# Fitting a minibinder to a Methanocella response regulator

How can a small protein cover a patch of hydrophobic side chains while also satisfying the charges around it? That is the problem at this site on a putative response regulator from Methanocella paludicola. Leucine, methionine, tyrosine, isoleucine and proline lie between an acidic cluster and a basic rim, and any polar group that a binder buries there needs a partner to replace the water it loses.

The target sequence, which may be one domain of the protein, is: MGRGIAIVDDDKDLVDMYGKILKKRGLTVCFVAHDGHEAINKFAECNPKPSVVIMDNRLPSMHGVEATRKILKIEPKTRVIFLSADIKVENDALDAGAFIFLKKPASIYDIIKAIKSAC

The starting design, a 70-residue minibinder, is: QSLSLKEMLKRLKKPLAGTPQQKSFDHVEKKYEENEDDADDEDSEAYLEARSFIKQAEEKFKALGISFLQ

Modelled complex:
Amino acid sequence: MGRGIAIVDDDKDLVDMYGKILKKRGLTVCFVAHDGHEAINKFAECNPKPSVVIMDNRLPSMHGVEATRKILKIEPKTRVIFLSADIKVENDALDAGAFIFLKKPASIYDIIKAIKSAC
Amino acid sequence: QSLSLKEMLKRLKKPLAGTPQQKSFDHVEKKYEENEDDADDEDSEAYLEARSFIKQAEEKFKALGISFLQ
Repeated sequence: MGRGIAIVDDDKDLVDMYGKILKKRGLTVCFVAHDGHEAINKFAECNPKPSVVIMDNRLPSMHGVEATRKILKIEPKTRVIFLSADIKVENDALDAGAFIFLKKPASIYDIIKAIKSAC
Repeated sequence: QSLSLKEMLKRLKKPLAGTPQQKSFDHVEKKYEENEDDADDEDSEAYLEARSFIKQAEEKFKALGISFLQ
């Protein structure tokens, strides 16, 4: 298990901004992905595995709930922080094994706090 | 109709008032105001926090059929 963070969201601008903020806070971004299948492939190839994945639900090839299940099947110790504008998926995300669900919009303060809780 | 980050944040205040996200908004607004000299630096934390929060809010309100940036 690595100390790194992966970011999965189809909004490339948002992913870029999160990456910059996390790096300014001394956190390592292992990879970014913009769809569910990309996320699974990069996660499978990543060594060491990221300790935290920030996951959005609305992804092109595979929704984040299913991507969460698949990631945790590969590495159960990874903590998934689910970040979504759709509160209706909260129970599905937690049932899939997400460590925590954050409702968009979330401040960077909220996101960093969640990352610290997951480590 | 290009809006500044300051104006975009200002427009978010009312729709987020009384919601669970109000405290998160208040934190973002305060940090932006306290770091106004950094507001035009796209690599500053104040800019990135404000812009990312607005981007997420746009996604939320678009899903609800509401626009605050018209």

All structures and binding changes here come from computer prediction, not measurement. The binder meets the target mainly through its second and third helices. Every change is made in the binder, and each variant is built on and compared with the baseline, the best design up to that point.

## Along the third helix

What happens with Q21L in the second helix and E59K and K60I in the third? Predicted binding is reduced. The binder's Leu21 rests on the target's Pro105 as the glutamine did, and Ile60 turns a glancing contact into packing against target Ala85, Lys104 and Pro105. At position 59, lysine pairs with target Asp11 and removes the repulsion from Asp56, but gives up the glutamate's salt bridges to Arg58 and Lys104. That trade may be the cost, though the three changes cannot be separated.

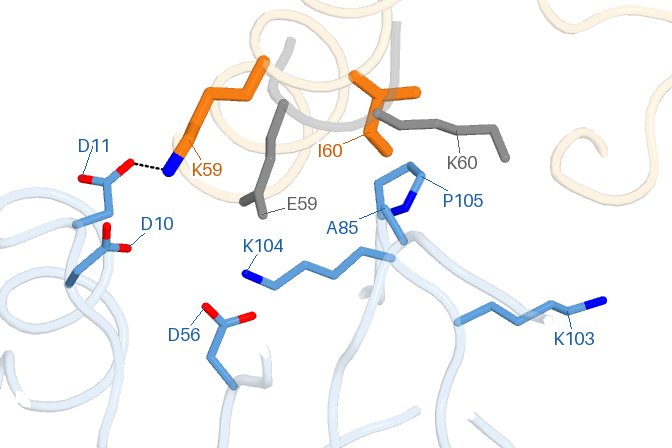
E59K and K60I near target Asp11, Ala85, Lys104 and Pro105, with old side chains gray, new ones orange and target residues blue. Dashes in these pictures mark polar contacts in a single prediction; only those that persist from model to model count as bonds in the text.

How does the binder take two tyrosines, D43Y and S52Y? The pair is predicted to weaken binding. Its Asp43, in the loop before the third helix, formed a salt bridge with target Lys20 and a backbone hydrogen bond to Lys24; tyrosine only grazes Lys20. The binder's Ser52 lay against target Met17, whereas Tyr52 reaches Leu14, Tyr18 and Ile108 and hydrogen-bonds to Tyr18. Several contacts fade elsewhere, so the lost loop attachment or a shift around the larger ring may outweigh the new packing.

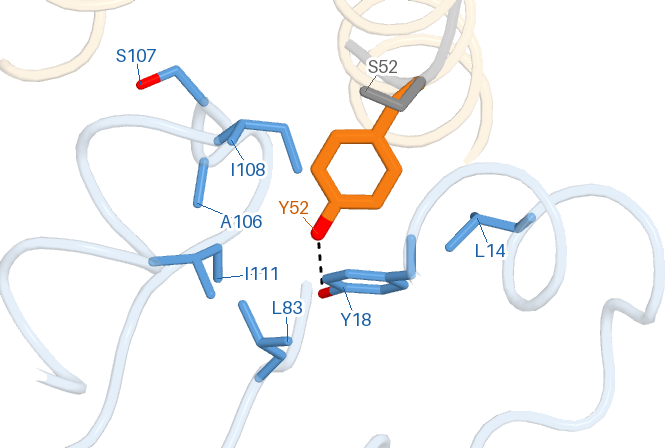
S52Y beside target Leu14, Tyr18 and Ile108.

What do E49Q and Q56F, both in the third helix, do together? Predicted binding is sharply reduced, and no reliable docking arrangement emerges. In the baseline, the binder's Glu49 pairs with target Arg25 and touches Ile108. Its Gln56 nestles among target Leu14, Lys104 and Pro105, hydrogen-bonding to Tyr18 and the Ala106 backbone. Glutamine cannot form the salt bridge, and a phenyl ring cannot replace those hydrogen bonds, so either change could contribute.

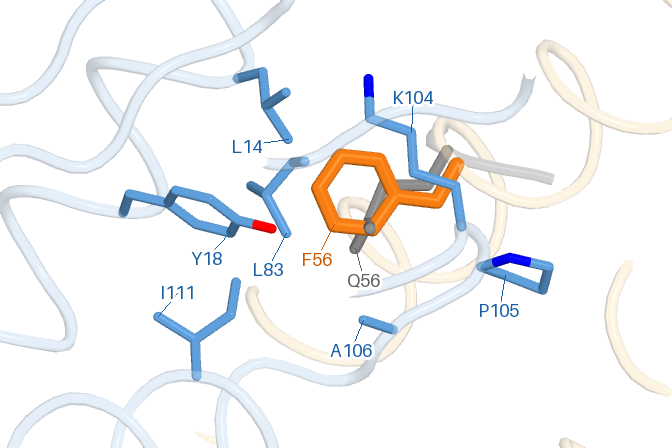
Q56F among target Leu14, Tyr18, Pro105 and Ala106.

What follows from removing two charges with E45S and R51Q? Predicted binding is essentially unchanged, and the baseline stays. The binder's Ser45 drops the glutamate's salt bridge to target Arg25 and merely brushes Lys24, while its Gln51 lies on target Met17 as the arginine did. The bridge from position 45 seems dispensable here, perhaps because the binder's Glu49 also pairs with Arg25.

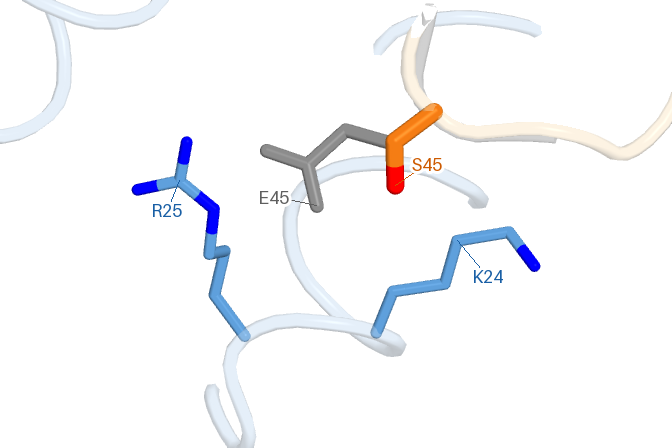
E45S next to target Lys24 and Arg25.

How does the middle of the helix respond to L48F and F53R? This variant is predicted to weaken binding greatly, and its placement on the target is uncertain. The binder's Leu48 normally fits against target Met17, Lys20, Ile21 and Lys24, and its Phe53 covers the target loop from Pro105 to Ser107. A rigid ring may crowd the first site, while arginine may bring a poorly solvated charge into the second.

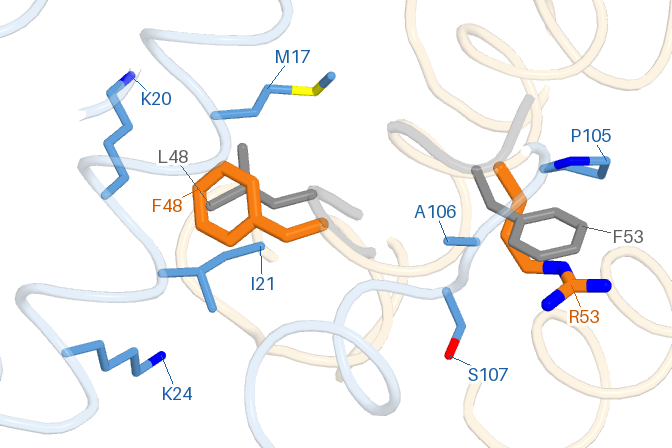
L48F and F53R with target Met17, Ile21 and Pro105 to Ser107.

What about E45K and E59V, toward opposite ends of the helix? Predicted binding is again much reduced, with no dependable model of the complex. Both binder glutamates faced positive target side chains. Lysine at 45 would put a like charge beside target Arg25, which serine did not, and valine at 59 offers no polar group to target Arg58 or Lys104. Both are plausible costs.

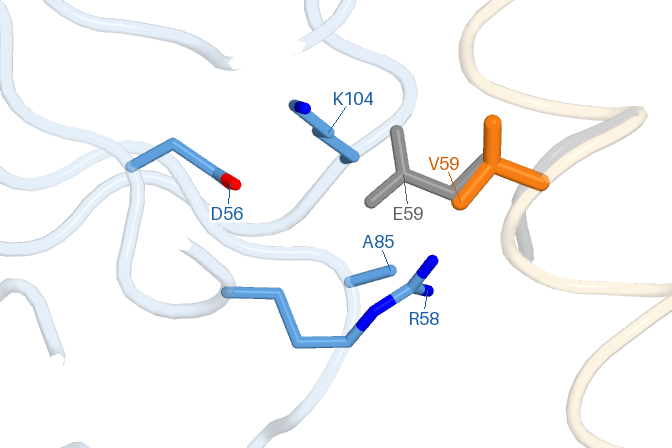
E59V near target Asp56, Arg58, Ala85 and Lys104, with the variant laid onto the earlier design's pose.

## Around the target's Ala85 and Pro105 loops

What comes of Q21F in the second helix with A63L in the third? Predicted binding is improved, and both changes enter the baseline. Where the binder's Gln21 touched only target Pro105, phenylalanine spreads across Lys103, Lys104 and Pro105, a fit that suits the hydrocarbon stems of lysines and the proline ring. The binder's Ala63 had no lasting contact, but leucine reaches target Ala85 and Asp86. Binder Lys60 also gains packing and a backbone hydrogen bond at target Ala85. The wider coverage probably helps, although neither change can be credited alone.

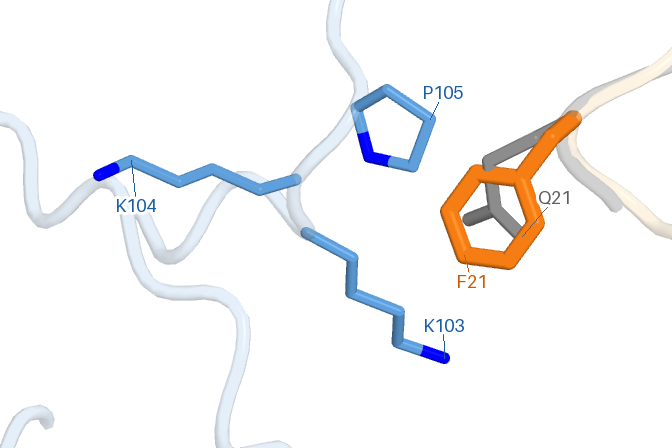
Q21F against target Lys103, Lys104 and Pro105.

Where do two hydrophobic changes, S24L and Q56V, leave the design? Predicted binding is greatly reduced. In the second helix, the binder's Ser24 hydrogen-bonded to target Asp110; leucine instead leans on Ser107 and Tyr109. Binder Val56 keeps only target Pro105, losing both of the glutamine's hydrogen bonds. The binder's Phe21 also slips off the two target lysines, although its Glu49 gains contacts with target Ile21 and Tyr109. The lost polar bonds may have helped hold the helices in position.

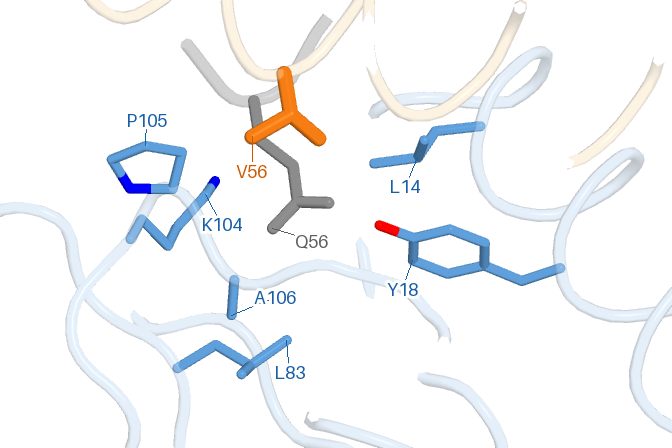
Q56V near target Leu14, Tyr18, Pro105 and Ala106.

How does the combination of D43G, E49L and F53G fare? It is predicted to weaken binding severely, leaving no trustworthy bound structure. These changes remove the acids that paired with target Lys20 and Arg25, along with the ring that covered Pro105 to Ser107. Glycine also tends to destabilize a helix. With so much removed at once, the loss cannot be assigned to one position.

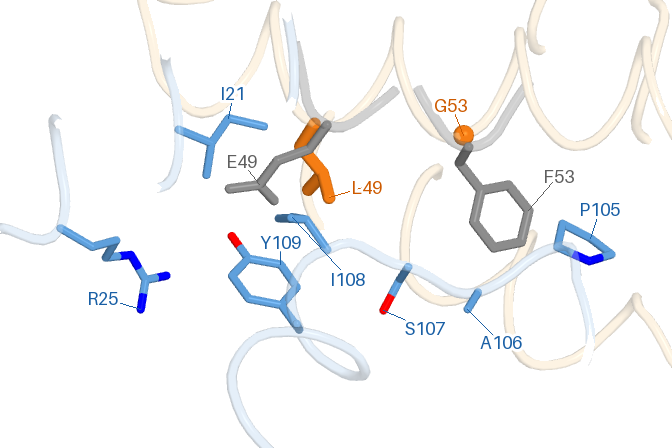
E49L and F53G facing target Arg25, Pro105 to Ser107 and Ile108.

What is the effect of S24Y with L63I? Predicted binding is strongly reduced, despite new contacts at both positions. The binder's Tyr24 lies on target Ser107 and Tyr109 and hydrogen-bonds to the Ile108 backbone, but the bond to Asp110 is gone. Binder Ile63 keeps target Ala85 and Asp86 and adds Arg58. Elsewhere, the binder's Phe21 loses target Lys103, Val28 loses target Ser107, and Glu49 loses its bridge to target Arg25. A bulky residue at 24 may be displacing its neighbors.

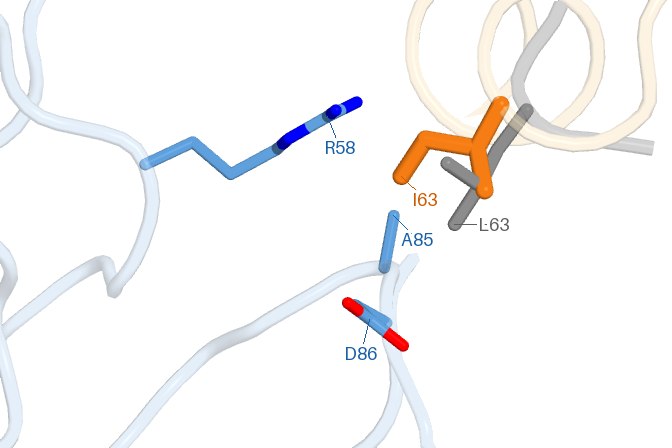
L63I beside target Arg58, Ala85 and Asp86.

And if S24L is paired with E45Q? Predicted binding is far weaker, and the binder finds no convincing position. Leucine cannot hydrogen-bond to target Asp110, and glutamine cannot keep the salt bridge to Arg25. Since that bridge was expendable with E45S, suspicion falls mainly on position 24, where every replacement has accompanied a large loss. This remains an inference, as the serine is never changed alone.

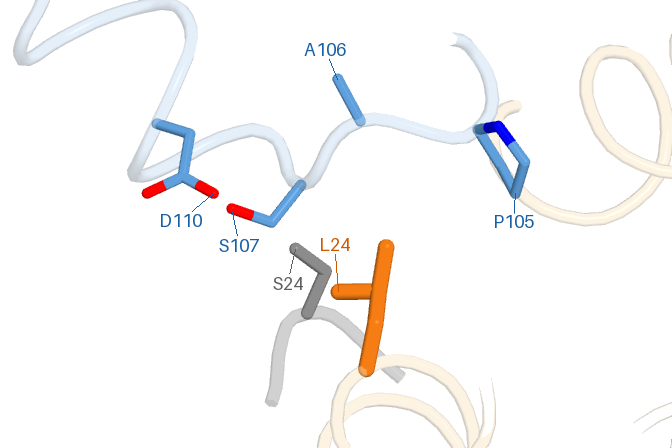
S24L near target Ser107 and Asp110.

How do E59Q and L63W play out late in the third helix? Predicted binding is about the same, so neither is kept. The binder's Gln59 exchanges a salt bridge with target Lys104 for hydrogen bonds to Lys104 and Asp11, and avoids the repulsion from Asp56. A neutral amide seems a workable fit among these mixed charges. Binder Trp63 touches target Arg58 and Asp86 in place of Ala85 and Asp86, and binder Lys60 loses its hold on target Ala85. Gains and losses may cancel.

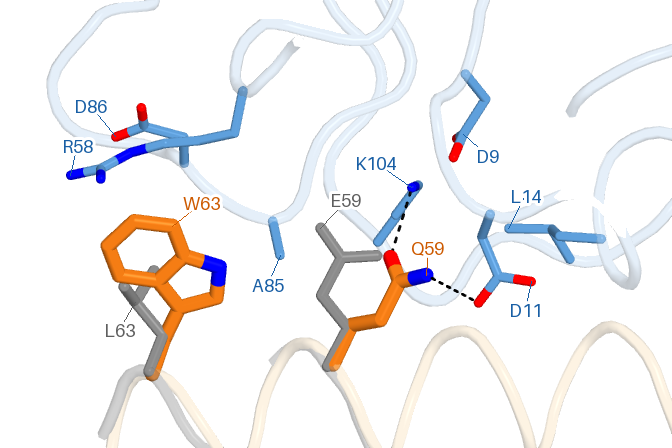
E59Q and L63W among target Asp11, Arg58, Asp86 and Lys104.

## The rim and the binder's outer surface

What results from S2P and T19S in loops, together with L64Q in the third helix? They are predicted to strengthen binding, and all three join the baseline. None of these positions touches the target consistently, before or after. The binder's Leu63 shifts from target Asp86 to Arg58, and its Lys60 lets go of target Ala85. The contacts do not explain the gain; an effect on the binder's own shape is possible.

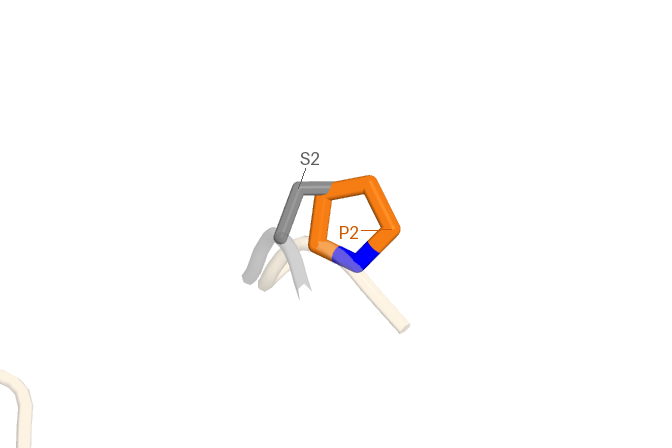
S2P, with no target residue close enough to be drawn.

What does the set V28M, E45N and E59M do? Predicted binding is reduced. In the second helix, the binder's Val28 sat on target Ser107, which methionine hardly reaches. Binder Asn45 loses the bridge to target Arg25 and just skims Lys24, much as serine did. Binder Met59 makes no stable contact, giving up target Ala85 and Lys104. Because the similar loss at 45 was tolerated before, positions 28 and 59 are the likelier causes.

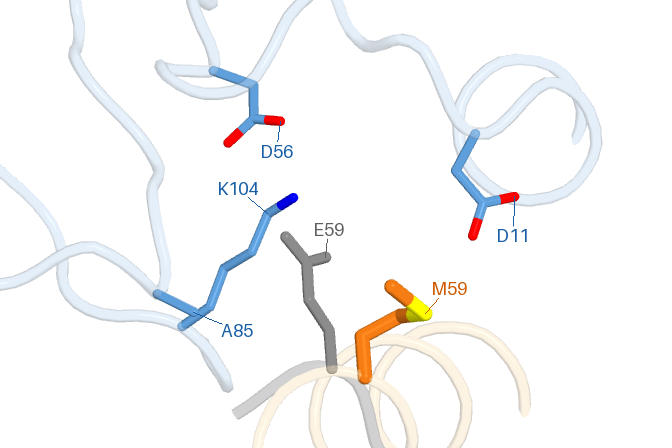
E59M near target Asp11, Asp56, Ala85 and Lys104.

How do two charged loop residues, P20E and I66R, affect the design? Predicted binding is improved, and the baseline takes both. The binder's Pro20 made no regular contact, whereas glutamate lies against target Lys103 and forms a salt bridge with it, right beside binder Phe21. Position 66 stays clear of the target with either residue. The new charge pair is the visible explanation, though an indirect effect of the arginine cannot be excluded.

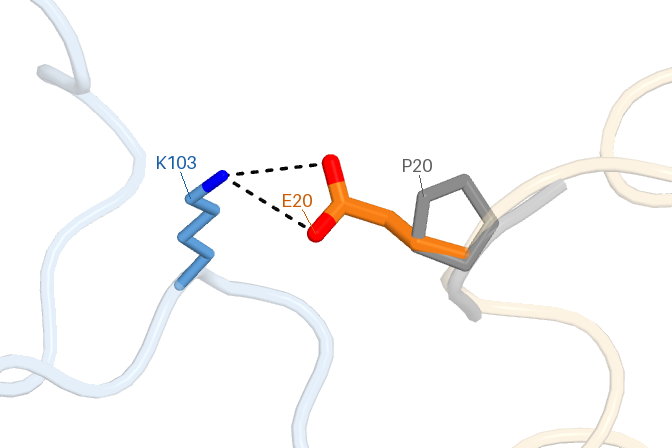
P20E next to target Lys103.

What happens when E20P and F21A accompany E49Y? The variant is predicted to weaken binding. Proline removes the bridge to target Lys103, and the binder's Ala21 retains only target Pro105 from the phenylalanine's broader footprint. Binder Tyr49 packs against target Ile21, Ile108 and Tyr109 and replaces the salt bridge to Arg25 with a hydrogen bond. Whatever the tyrosine contributes, it apparently does not make up for the contacts given away.

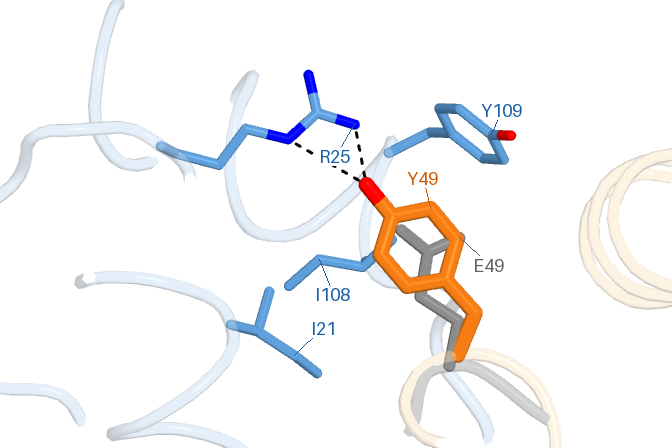
E49Y among target Ile21, Arg25, Ile108 and Tyr109.

What of K10E in the first helix, with Y47V and S52A in the third? Predicted binding is effectively unchanged, and these changes are not kept. Binder positions 10 and 47 have no steady hold on the target in either form. The binder's Ala52 touches target Met17 just as serine did, suggesting that the hydroxyl is unnecessary. Binder Lys55 gains a salt bridge to target Asp13 without evident benefit.

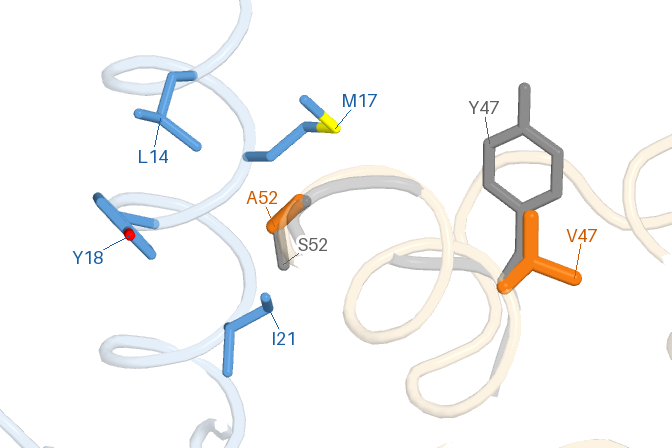
S52A and Y47V with target Leu14, Met17, Tyr18 and Ile21.

## The whole interface

The best design carries S2P, T19S, P20E, Q21F, A63L, L64Q and I66R. Its predicted binding is greatly improved over the start, and its interface is modelled with confidence.

Its sequence is: QPLSLKEMLKRLKKPLAGSEFQKSFDHVEKKYEENEDDADDEDSEAYLEARSFIKQAEEKFKLQGRSFLQ

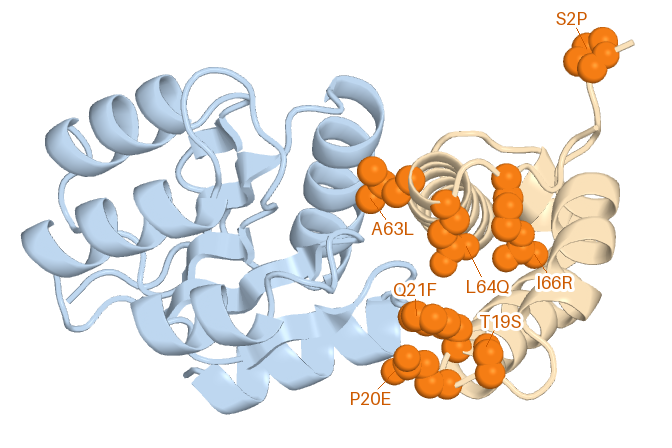
The final complex, with the target pale blue, the binder pale orange and side chains that differ from the start as orange spheres.

The predictions favor keeping the central contacts and extending the edges, with the caution that every variant combines several changes. At the center, the binder's Gln56 supplies hydrogen bonds to target Tyr18 and the Ala106 backbone, and its small, polar Ser24 serves target Asp110. Binder Leu48 gives aliphatic packing against target Met17 and Ile21, while Phe53 lays an aromatic ring over target Pro105 to Ser107. A small residue, serine or alanine, suits binder position 52.

Around this center, the predictions favor binder acids at 20, 43 and 49, facing target Lys103, Lys20 and Arg25, and glutamate or glutamine at 59 to engage target Lys104. They also favor an aromatic side chain at 21 across target Lys103 to Pro105, paired with leucine at 63 near target Ala85. Binder positions 45 and 51 appear able to do without their charges.

The choices to avoid, on these predictions, are bulk at 24, hydrophobic residues at 56 or 59, lysine at 45 or 59, and loss of the ring at 53. Extra packing is seldom predicted to pay when it comes with the loss of a well-placed polar contact.